Interviewer: What is the target, and where does the binder sit?

Designer: It is a SLAP domain-containing protein from Bacillaceae. A nanobody is modelled against a site where helices meet strands and loops. All structures and changes in binding here are computed, so however reasonable they seem, none is a measurement.

Interviewer: The target sequence is: MQQLQFEASWQKSLSAKDRDLIETIFNETRYSGDFPVVFSSIREAINYKKDLLITVLVHNFSSSPLTFENIRLVYLNGQDVLADYTFTLPALIIPPYTSMPWTLIFPEGSYTAATSPLKGRLEIHD

The starting nanobody, numbered sequentially, is: QVQLQESGGGLVQAGGSLRLSCAASGTIFSLDDVGWYRQAPGKERELVAGILAFFYKDYADSVKGRFTISRDNAKNTVYLQMNSLKPEDTAVYYCAVGRPDRVVTRGEFDYWGQGTQVTVSS

Folding the sequences together gives this model.
């Protein structure tokens, strides 16, 4: 059975209402069986240094721990690539059958500000 | 739907401190991005400090180490502690709240306060 977990800094920082939102997204997620790693989009922000912050719920539907070492992530709207960057995230280790929230930071230059508010989706490429 | 009221502005000498408060009414802050912006006469409004993506604290380089943003979700209030104030900090300071849809949107602020004047004399 899929479990929802929070990394330690998230546990310390989340309000009860933020936790309820993430739990709602987790409970609404349906595993299609197509991919062992899936992302549910939660929100975007742009920080002062003009990095794009993309917060997702990362679903590990596999029987193996999920880690991120040199993993290319692409943020898409339809066929349009909004962001593209390769991540190494040593703090993010997701147990088997576990979903965890995380904020991915796309540095200035790795994303485009091309369009109106859109429903983006994050994918692992290559 | 969210109304924002800033307080705590005023006149202060250089090197002094002020604490700004932003009281929010209406719906709950916990899911929102919050921030403080400022605008000096003849200049564009600029970000001063924000709490983004649940808990990421973001500061303009010009205030880093001197200003601290915080929030009290139980009181629906956002604070800006301003220390070591300089004449260039003189501006109208605005509280802002961004309420993105559950589906991801670019982090834009939907609600703004009316502003509070901060004047730092040399």
């Amino acid at each position: 059975m899929q479990q929802l977990q929070f990394e330690a800094s998230w546990q310390k920082s989340l309000s009860a209402k933020d936790r309820d939102l993430i739990e709602t997204i987790f409970n609404e997620t349906r595993y299609s069986g197509d991919f062992p790693v899936v992302f549910s989009s939660i929100r975007e922000a742009i920080n002062y240094k003009k990095d794009l912050l993309i917060t997702v719920l990362v679903h590990n539907f596999s029987s193996s721990p999920l880690t991120f070492e040199n993993i290319r992530l692409v943020y898409l709207n339809g066929q349009d690539v909004l962001a593209d960057y390769t991540f190494t995230l040593p703090a993010l280790i997701i147990p088997p059958y576990t979903s965890m929230p995380w904020t991915l930071i796309f540095p200035e230059g790795s994303y485009t500000a091309a369009t109106s508010p859109l429903k983006g989706r994050l994918e692992i490429h290559d | 739907q969210v109304q924002l009221q800033e307080s705590g502005g005023g006149l202060v000498q250089a090197g002094g401190s002020l604490r700004l408060s932003c009281a929010a009414s209406g719906t709950i802050f916990s899911l929102d991005d919050v921030g403080w912006y400022r605008q000096a006469p003849g200049k564009e409004r600029e970000l001063v400090a924000g709490i983004l993506a649940f808990f990421y604290k973001d500061y303009a380089d010009s205030v880093k180490g001197r200003f601290t943003i915080s929030r009290d979700n139980a009181k629906n209030t956002v604070y800006l502690q301003m220390n070591s104030l300089k004449p260039e900090d003189t501006a109208v300071y605005y509280c802002a709240v961004g309420r993105p849809d559950r589906v991801v949107t670019r982090g834009e602020f939907d609600y703004w306060g009316q502003g509070t004047q901060v004047t730092v004399s040399s």

The mutations are all in the nanobody. What about isoleucine in place of Leu31, leucine in place of Phe54 and asparagine in place of Tyr56?

Designer: Leu31 touches the target's Asp18 and Leu21, Phe54 lies among its Trp10, Leu21, Ile22 and Ile42, and Tyr56 hydrogen-bonds to its Asn47. The design scores below the start and has no reliable pose. Lost aromatic packing may contribute, but the mutations cannot be separated.

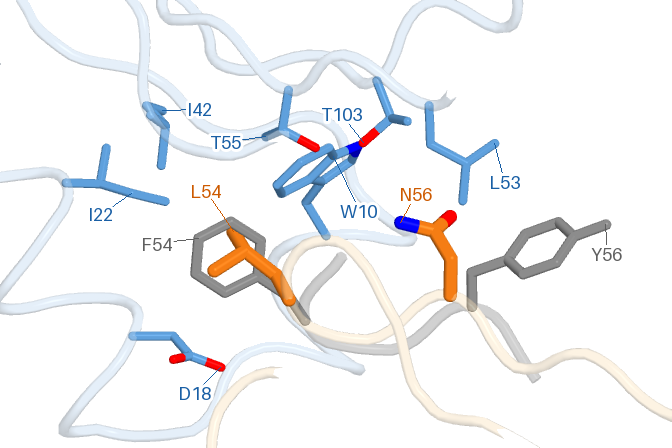
Leucine in place of Phe54 and asparagine in place of Tyr56 near the target's Trp10, Ile22 and Leu53, with old side chains gray, new ones orange and target residues blue. Only one of the repeated predictions is pictured each time, with dashes for its possible hydrogen bonds; the text counts only contacts that most of the models share.

Interviewer: And isoleucine in place of Val104?

Designer: Val104 grazes the target's Glu44 and Leu118. Predicted affinity decreases. Isoleucine rests against the target's Glu44, Ala113 and Ala114, so the contacts don't explain the loss.

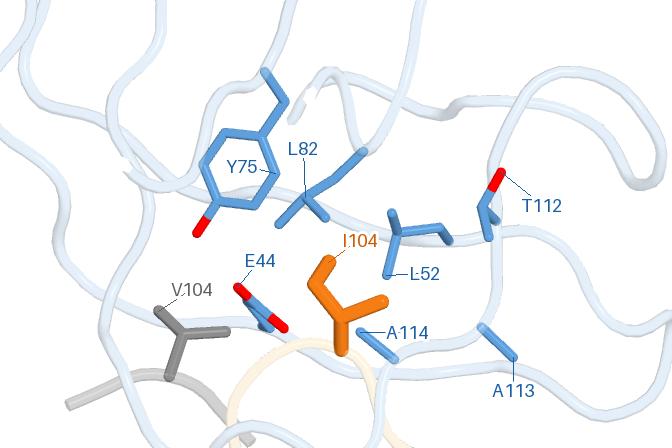
Isoleucine in place of Val104 near the target's Glu44, Ala113 and Ala114, with the old binder overlaid on the new pose.

Interviewer: What about arginine in place of Leu31, leucine in place of Val104 and tryptophan in place of Arg106?

Designer: Leu31 and Val104 sit as before, and Arg106 forms a salt bridge with the target's Glu44. This scores far below the start, with placement uncertain. Tryptophan cannot keep that charge pair, one possible cause.

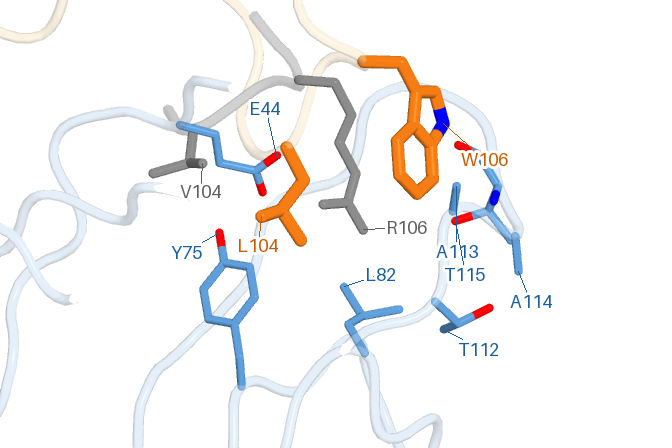
Tryptophan in place of Arg106 and leucine in place of Val104, overlaid on the earlier pose near the target's Glu44 and Ala113.

Interviewer: Take glutamine in place of Ser30, serine in place of Asp58 and aspartate in place of Arg102.

Designer: Ser30 touches the target's Lys17, Asp58 hydrogen-bonds to the backbone of its Tyr48, and Arg102 has no lasting partner. Predicted affinity decreases sharply. No dependable pose emerges, though serine may be too short for that bond.

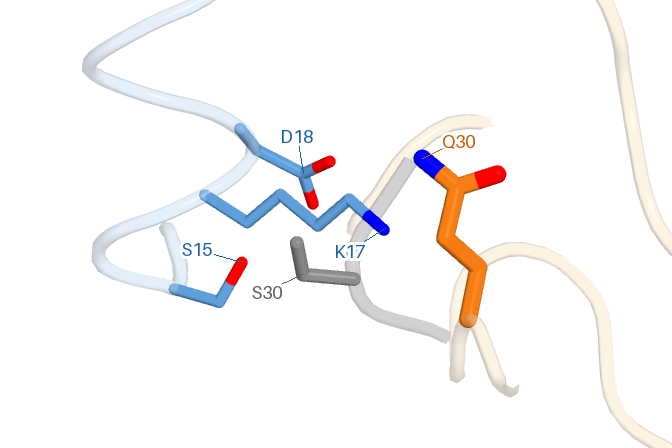
Glutamine in place of Ser30 near the target's Ser15, Lys17 and Asp18.

Interviewer: How about histidine in place of Tyr56, methionine in place of Arg102 and glutamine in place of Arg106?

Designer: Tyr56 meets the target's Asn47 and Leu53, Arg106 its Glu44, and Arg102 nothing steadily. The design scores far below the start, without a settled pose. Disturbing both polar links could be responsible.

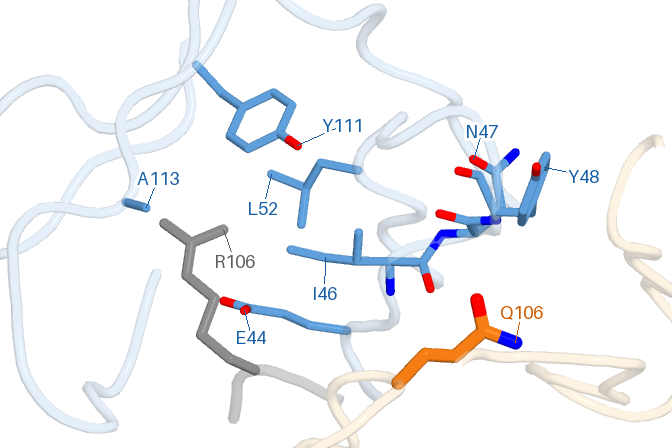
Glutamine in place of Arg106, overlaid on the earlier pose near the target's Glu44 and Ile46.

Interviewer: And alanine in place of Ser30 alone?

Designer: Ser30 lies against the target's Lys17. Predicted affinity decreases, and the pose is uncertain. The serine hydroxyl may help at this polar edge.

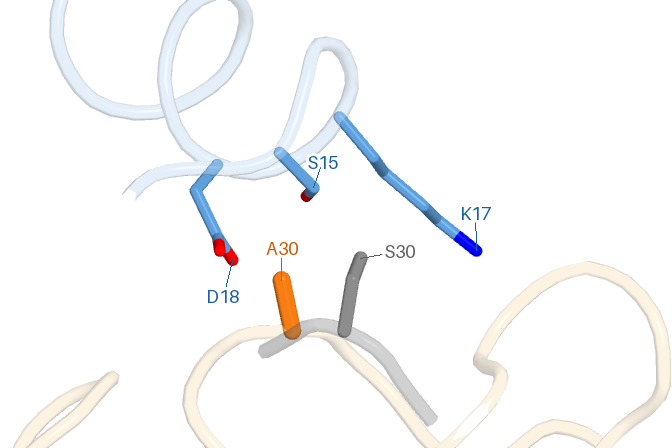
Alanine in place of Ser30 beside the target's Ser15, Lys17 and Asp18.

Interviewer: What of asparagine in place of Ser30, tyrosine in place of Asp33 and isoleucine in place of Leu52?

Designer: Ser30 touches the target's Lys17, Asp33 pairs with its Arg43, and Leu52 covers its Ala45 and Asn47. Together they score far below the start, with no trustworthy pose. The lost salt bridge is one suspect.

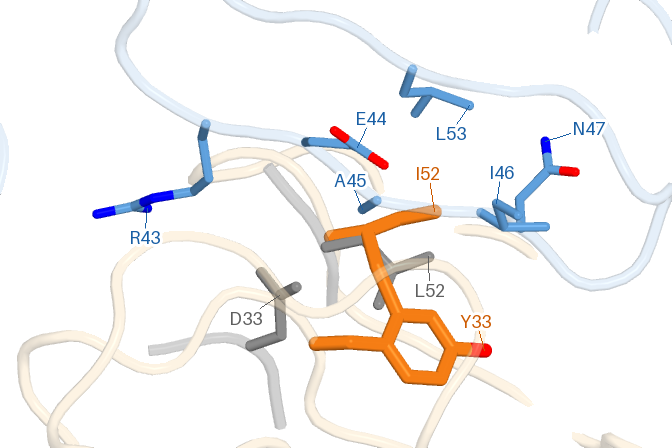
Isoleucine in place of Leu52 and tyrosine in place of Asp33 near the target's Arg43, Ala45 and Asn47.

Interviewer: And valine in place of Ala53?

Designer: This CDR2 alanine only brushes the target's Arg43, Leu53, Thr55 and Thr103. Predicted affinity increases greatly, making this the best design so far. Valine presses against the target's Arg43, Glu44 and Leu53, probably filling space that alanine leaves empty.

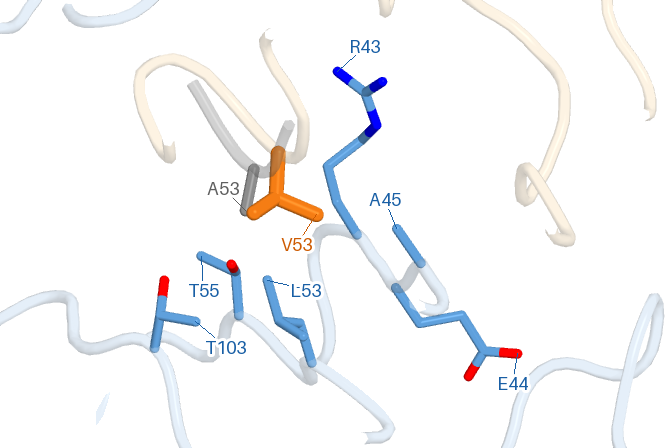
Valine in place of Ala53 among the target's Arg43, Glu44 and Leu53.

Interviewer: Keeping Val53, what about glutamate in place of Asp58, asparagine in place of Arg102 and arginine in place of Thr105?

Designer: Asp58 holds the target's Asn47 and Tyr48, Arg102 skims its Arg43, and Thr105 has no regular partner. This scores far below the best design so far. Glutamate keeps aspartate's contacts and Arg105 bonds to the target's Ala114 backbone, but the binder's Ala60 and Asp61 leave the target's Tyr48, which may matter.

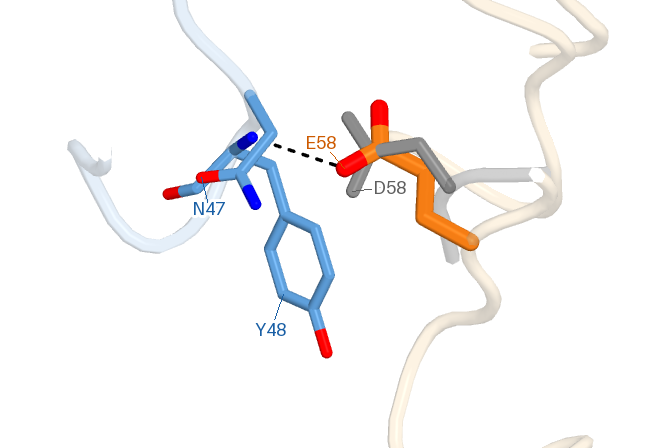
Glutamate in place of Asp58 beside the target's Asn47 and Tyr48.

Interviewer: And asparagine in place of Val53?

Designer: Val53 sits against the target's Arg43, Glu44 and Leu53. Predicted affinity decreases. Asparagine hydrogen-bonds to the target's Thr55 and Leu53 backbone, but the binder's Leu31 and Tyr56 lose their hydrogen bonds. Nonpolar filling seems worth more here.

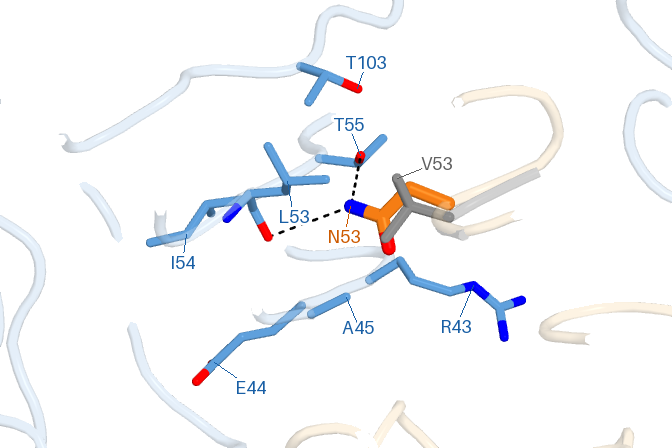
Asparagine in place of Val53 near the target's Arg43, Leu53 and Thr55.

Interviewer: Consider tyrosine in place of Ser30, lysine in place of Tyr56 and glutamate in place of Asp58.

Designer: Ser30 now just grazes the target's Lys17 and its neighbors, while Tyr56 and Asp58 hold its Asn47 and Tyr48. The design scores far below the best design so far. With the pose unresolved, no single cause stands out.

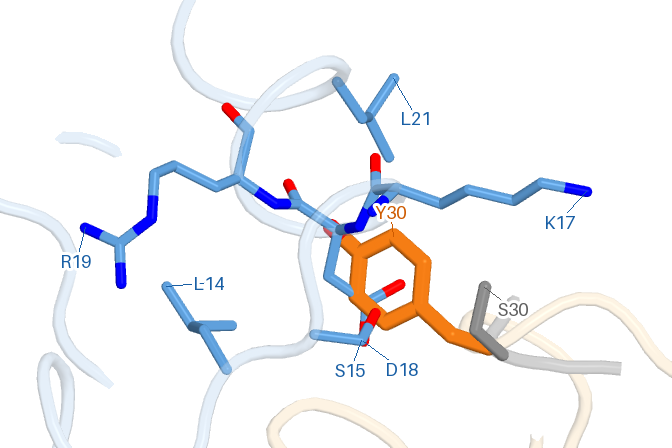
Tyrosine in place of Ser30, overlaid on the earlier pose near the target's Lys17 and Asp18.

Interviewer: What about aspartate in place of Leu52?

Designer: The binder's Leu52 covers the target's Ala45 and Asn47. Predicted affinity decreases. The nanobody takes a different pose, with aspartate hardly reaching the target's Tyr48 and Lys49. Burying a charge at the original spot is probably costly.

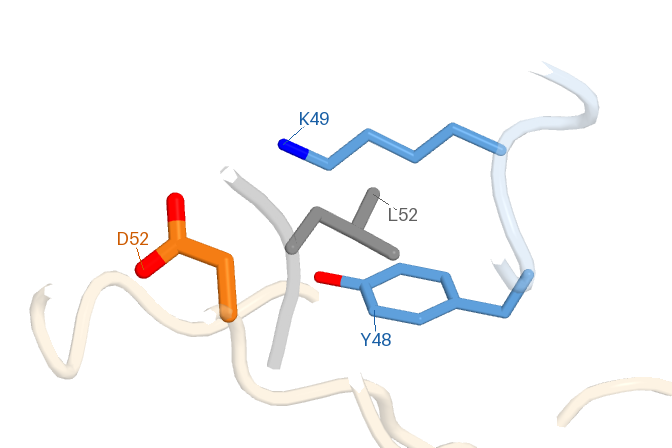
Aspartate in place of Leu52 near the target's Tyr48 and Lys49, with the old binder overlaid on the new pose.

Interviewer: And proline in place of Leu31?

Designer: Leu31 touches the target's Asp18 and Leu21, and its backbone bonds to the target's Arg43. The design scores about level, so leucine stays. Proline makes no lasting contact and the binder's Asp33 loses its salt bridge, but its Asp32 takes over the target's Arg43, perhaps compensating.

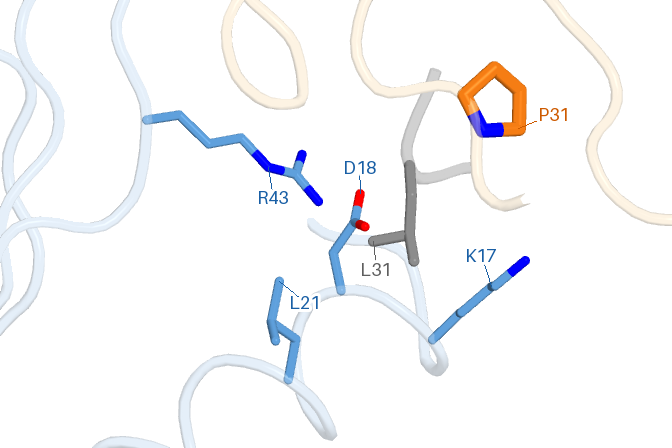
Proline in place of Leu31 near the target's Asp18, Leu21 and Arg43.

Interviewer: How about arginine in place of Val104?

Designer: Val104 now skims the target's Glu44, Ala45 and Ile46. Predicted affinity is essentially unchanged, and valine stays. Arginine only brushes the target's Ser116 and Leu118, so it apparently adds little.

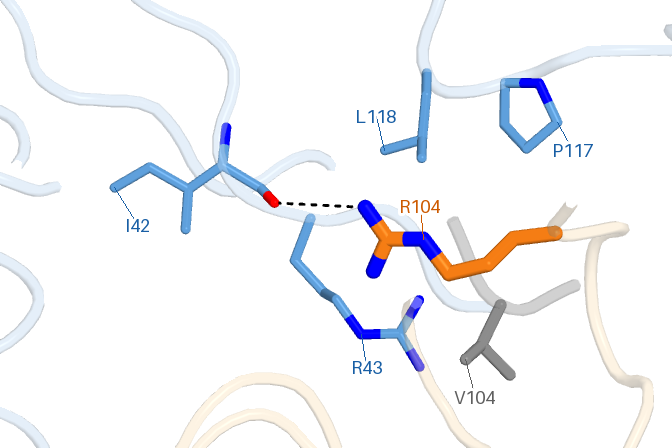
Arginine in place of Val104 near the target's Pro117 and Leu118, with the old binder overlaid on the new pose.

Interviewer: Take methionine in place of Phe54, methionine in place of Val103 and proline in place of Arg106.

Designer: Phe54 occupies the patch around the target's Trp10 and Leu21, Val103 touches its Glu44, and Arg106 now lies on its Ile46. Predicted affinity increases, giving a new best design so far. Met54 meets the target's Asp18, Leu21 and Ile22, Met103 spans its Glu44, Ala45, Ile46 and Pro117, and Pro106 touches its Ile46 and Tyr48. Broader CDR3 packing may help, but the credit cannot be divided.

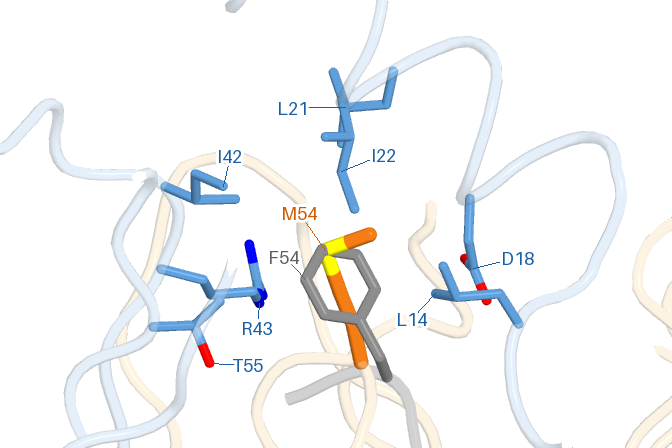
Methionine in place of Phe54 near the target's Asp18, Leu21 and Ile22.

Interviewer: With those kept, what about isoleucine in place of Phe55?

Designer: Phe55 rests on the target's Ser9, Trp10 and Ser13. This scores above the best design so far and replaces it. Isoleucine contacts the target's Trp10, Ser13 and Leu14, while the binder's Met54 also reaches that tryptophan. The smaller side chain may let the loop sit more snugly.

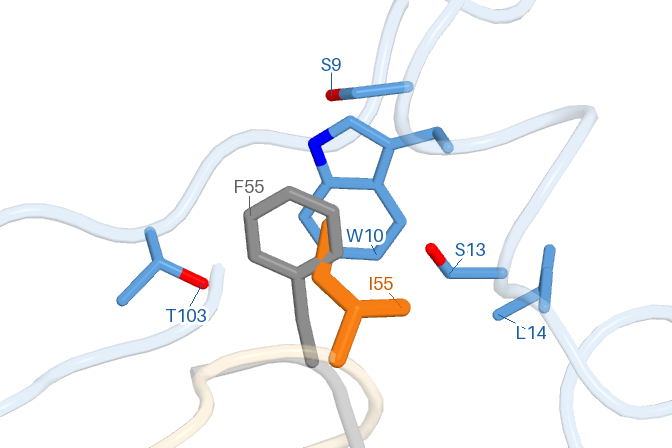
Isoleucine in place of Phe55 beside the target's Trp10, Ser13 and Leu14.

Interviewer: And glutamate in place of Asp58, by itself?

Designer: Asp58 touches the target's Asn47 and bonds to its Tyr48 backbone. Predicted affinity holds about steady, so aspartate stays. Glutamate keeps those contacts, while CDR3 gains backbone bonds to the target's Arg43 and the binder's Asp32 loses its salt bridges. This suggests the earlier losses involving glutamate owe more to its companion mutations.

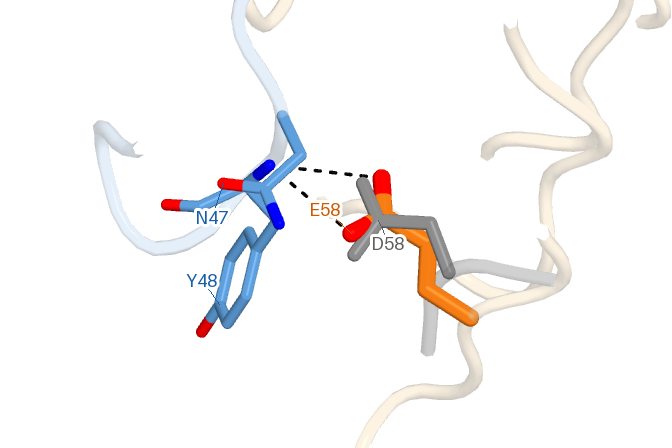
Glutamate in place of Asp58 next to the target's Asn47 and Tyr48.

Interviewer: What about phenylalanine in place of Asp32, threonine in place of Tyr56 and phenylalanine in place of Tyr59?

Designer: Asp32 bridges the target's Lys17 and Arg43, Tyr56 meets its Asn47, Leu53 and Ile105, and Tyr59 grazes its Tyr48. Predicted affinity decreases steeply, and no convincing pose appears. Losing both the charge and the ring at 56 could explain it.

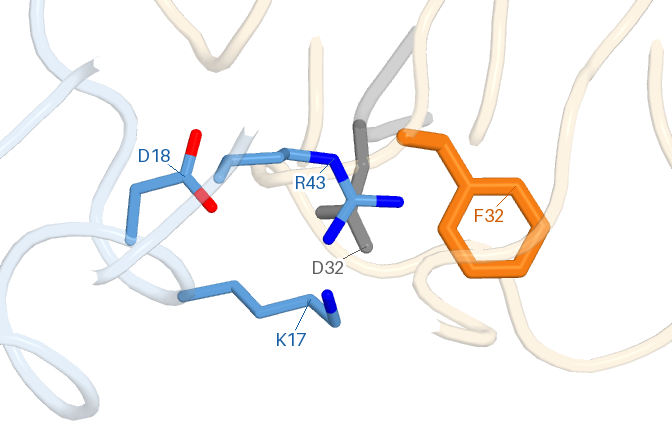
Phenylalanine in place of Asp32, overlaid on the earlier pose near the target's Lys17, Asp18 and Arg43.

Interviewer: Which design is best overall?

Designer: The one carrying Val53, Met54, Ile55, Met103 and Pro106. It scores far above the start, with a confidently predicted interface.

Its sequence is: QVQLQESGGGLVQAGGSLRLSCAASGTIFSLDDVGWYRQAPGKERELVAGILVMIYKDYADSVKGRFTISRDNAKNTVYLQMNSLKPEDTAVYYCAVGRPDRMVTPGEFDYWGQGTQVTVSS

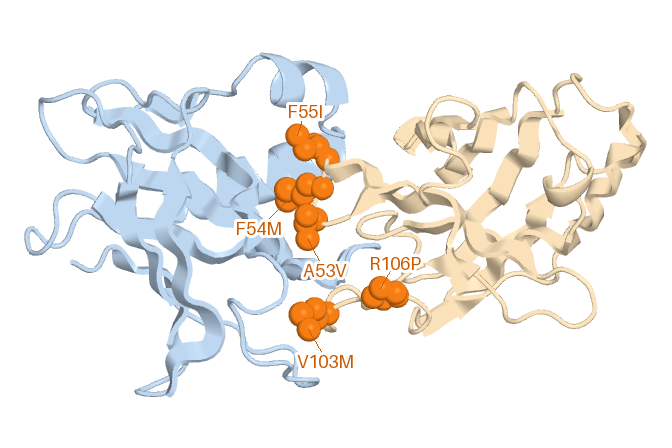
The final complex, with the target pale blue, the binder pale orange and side chains that differ from the start as orange spheres.

Interviewer: So what does this target want from a binder?

Designer: The predictions favor a nonpolar CDR2 core: leucine at 52 and valine at 53 against the target's strands, with methionine at 54 and isoleucine at 55 around its Trp10. In CDR3, Met103 and Pro106 cover the target's Ile46, though they are only assessed together with Met54.

Around that core, they favor serine at 30, aspartates at 32 and 33 facing the target's Arg43, tyrosine at 56 for its Asn47, and either acidic residue at 58 for its Tyr48 backbone. They argue against aspartate at 52, asparagine at 53, alanine at 30 and isoleucine at 104. Every design replacing Tyr56 also scores lower, although each carries other mutations too.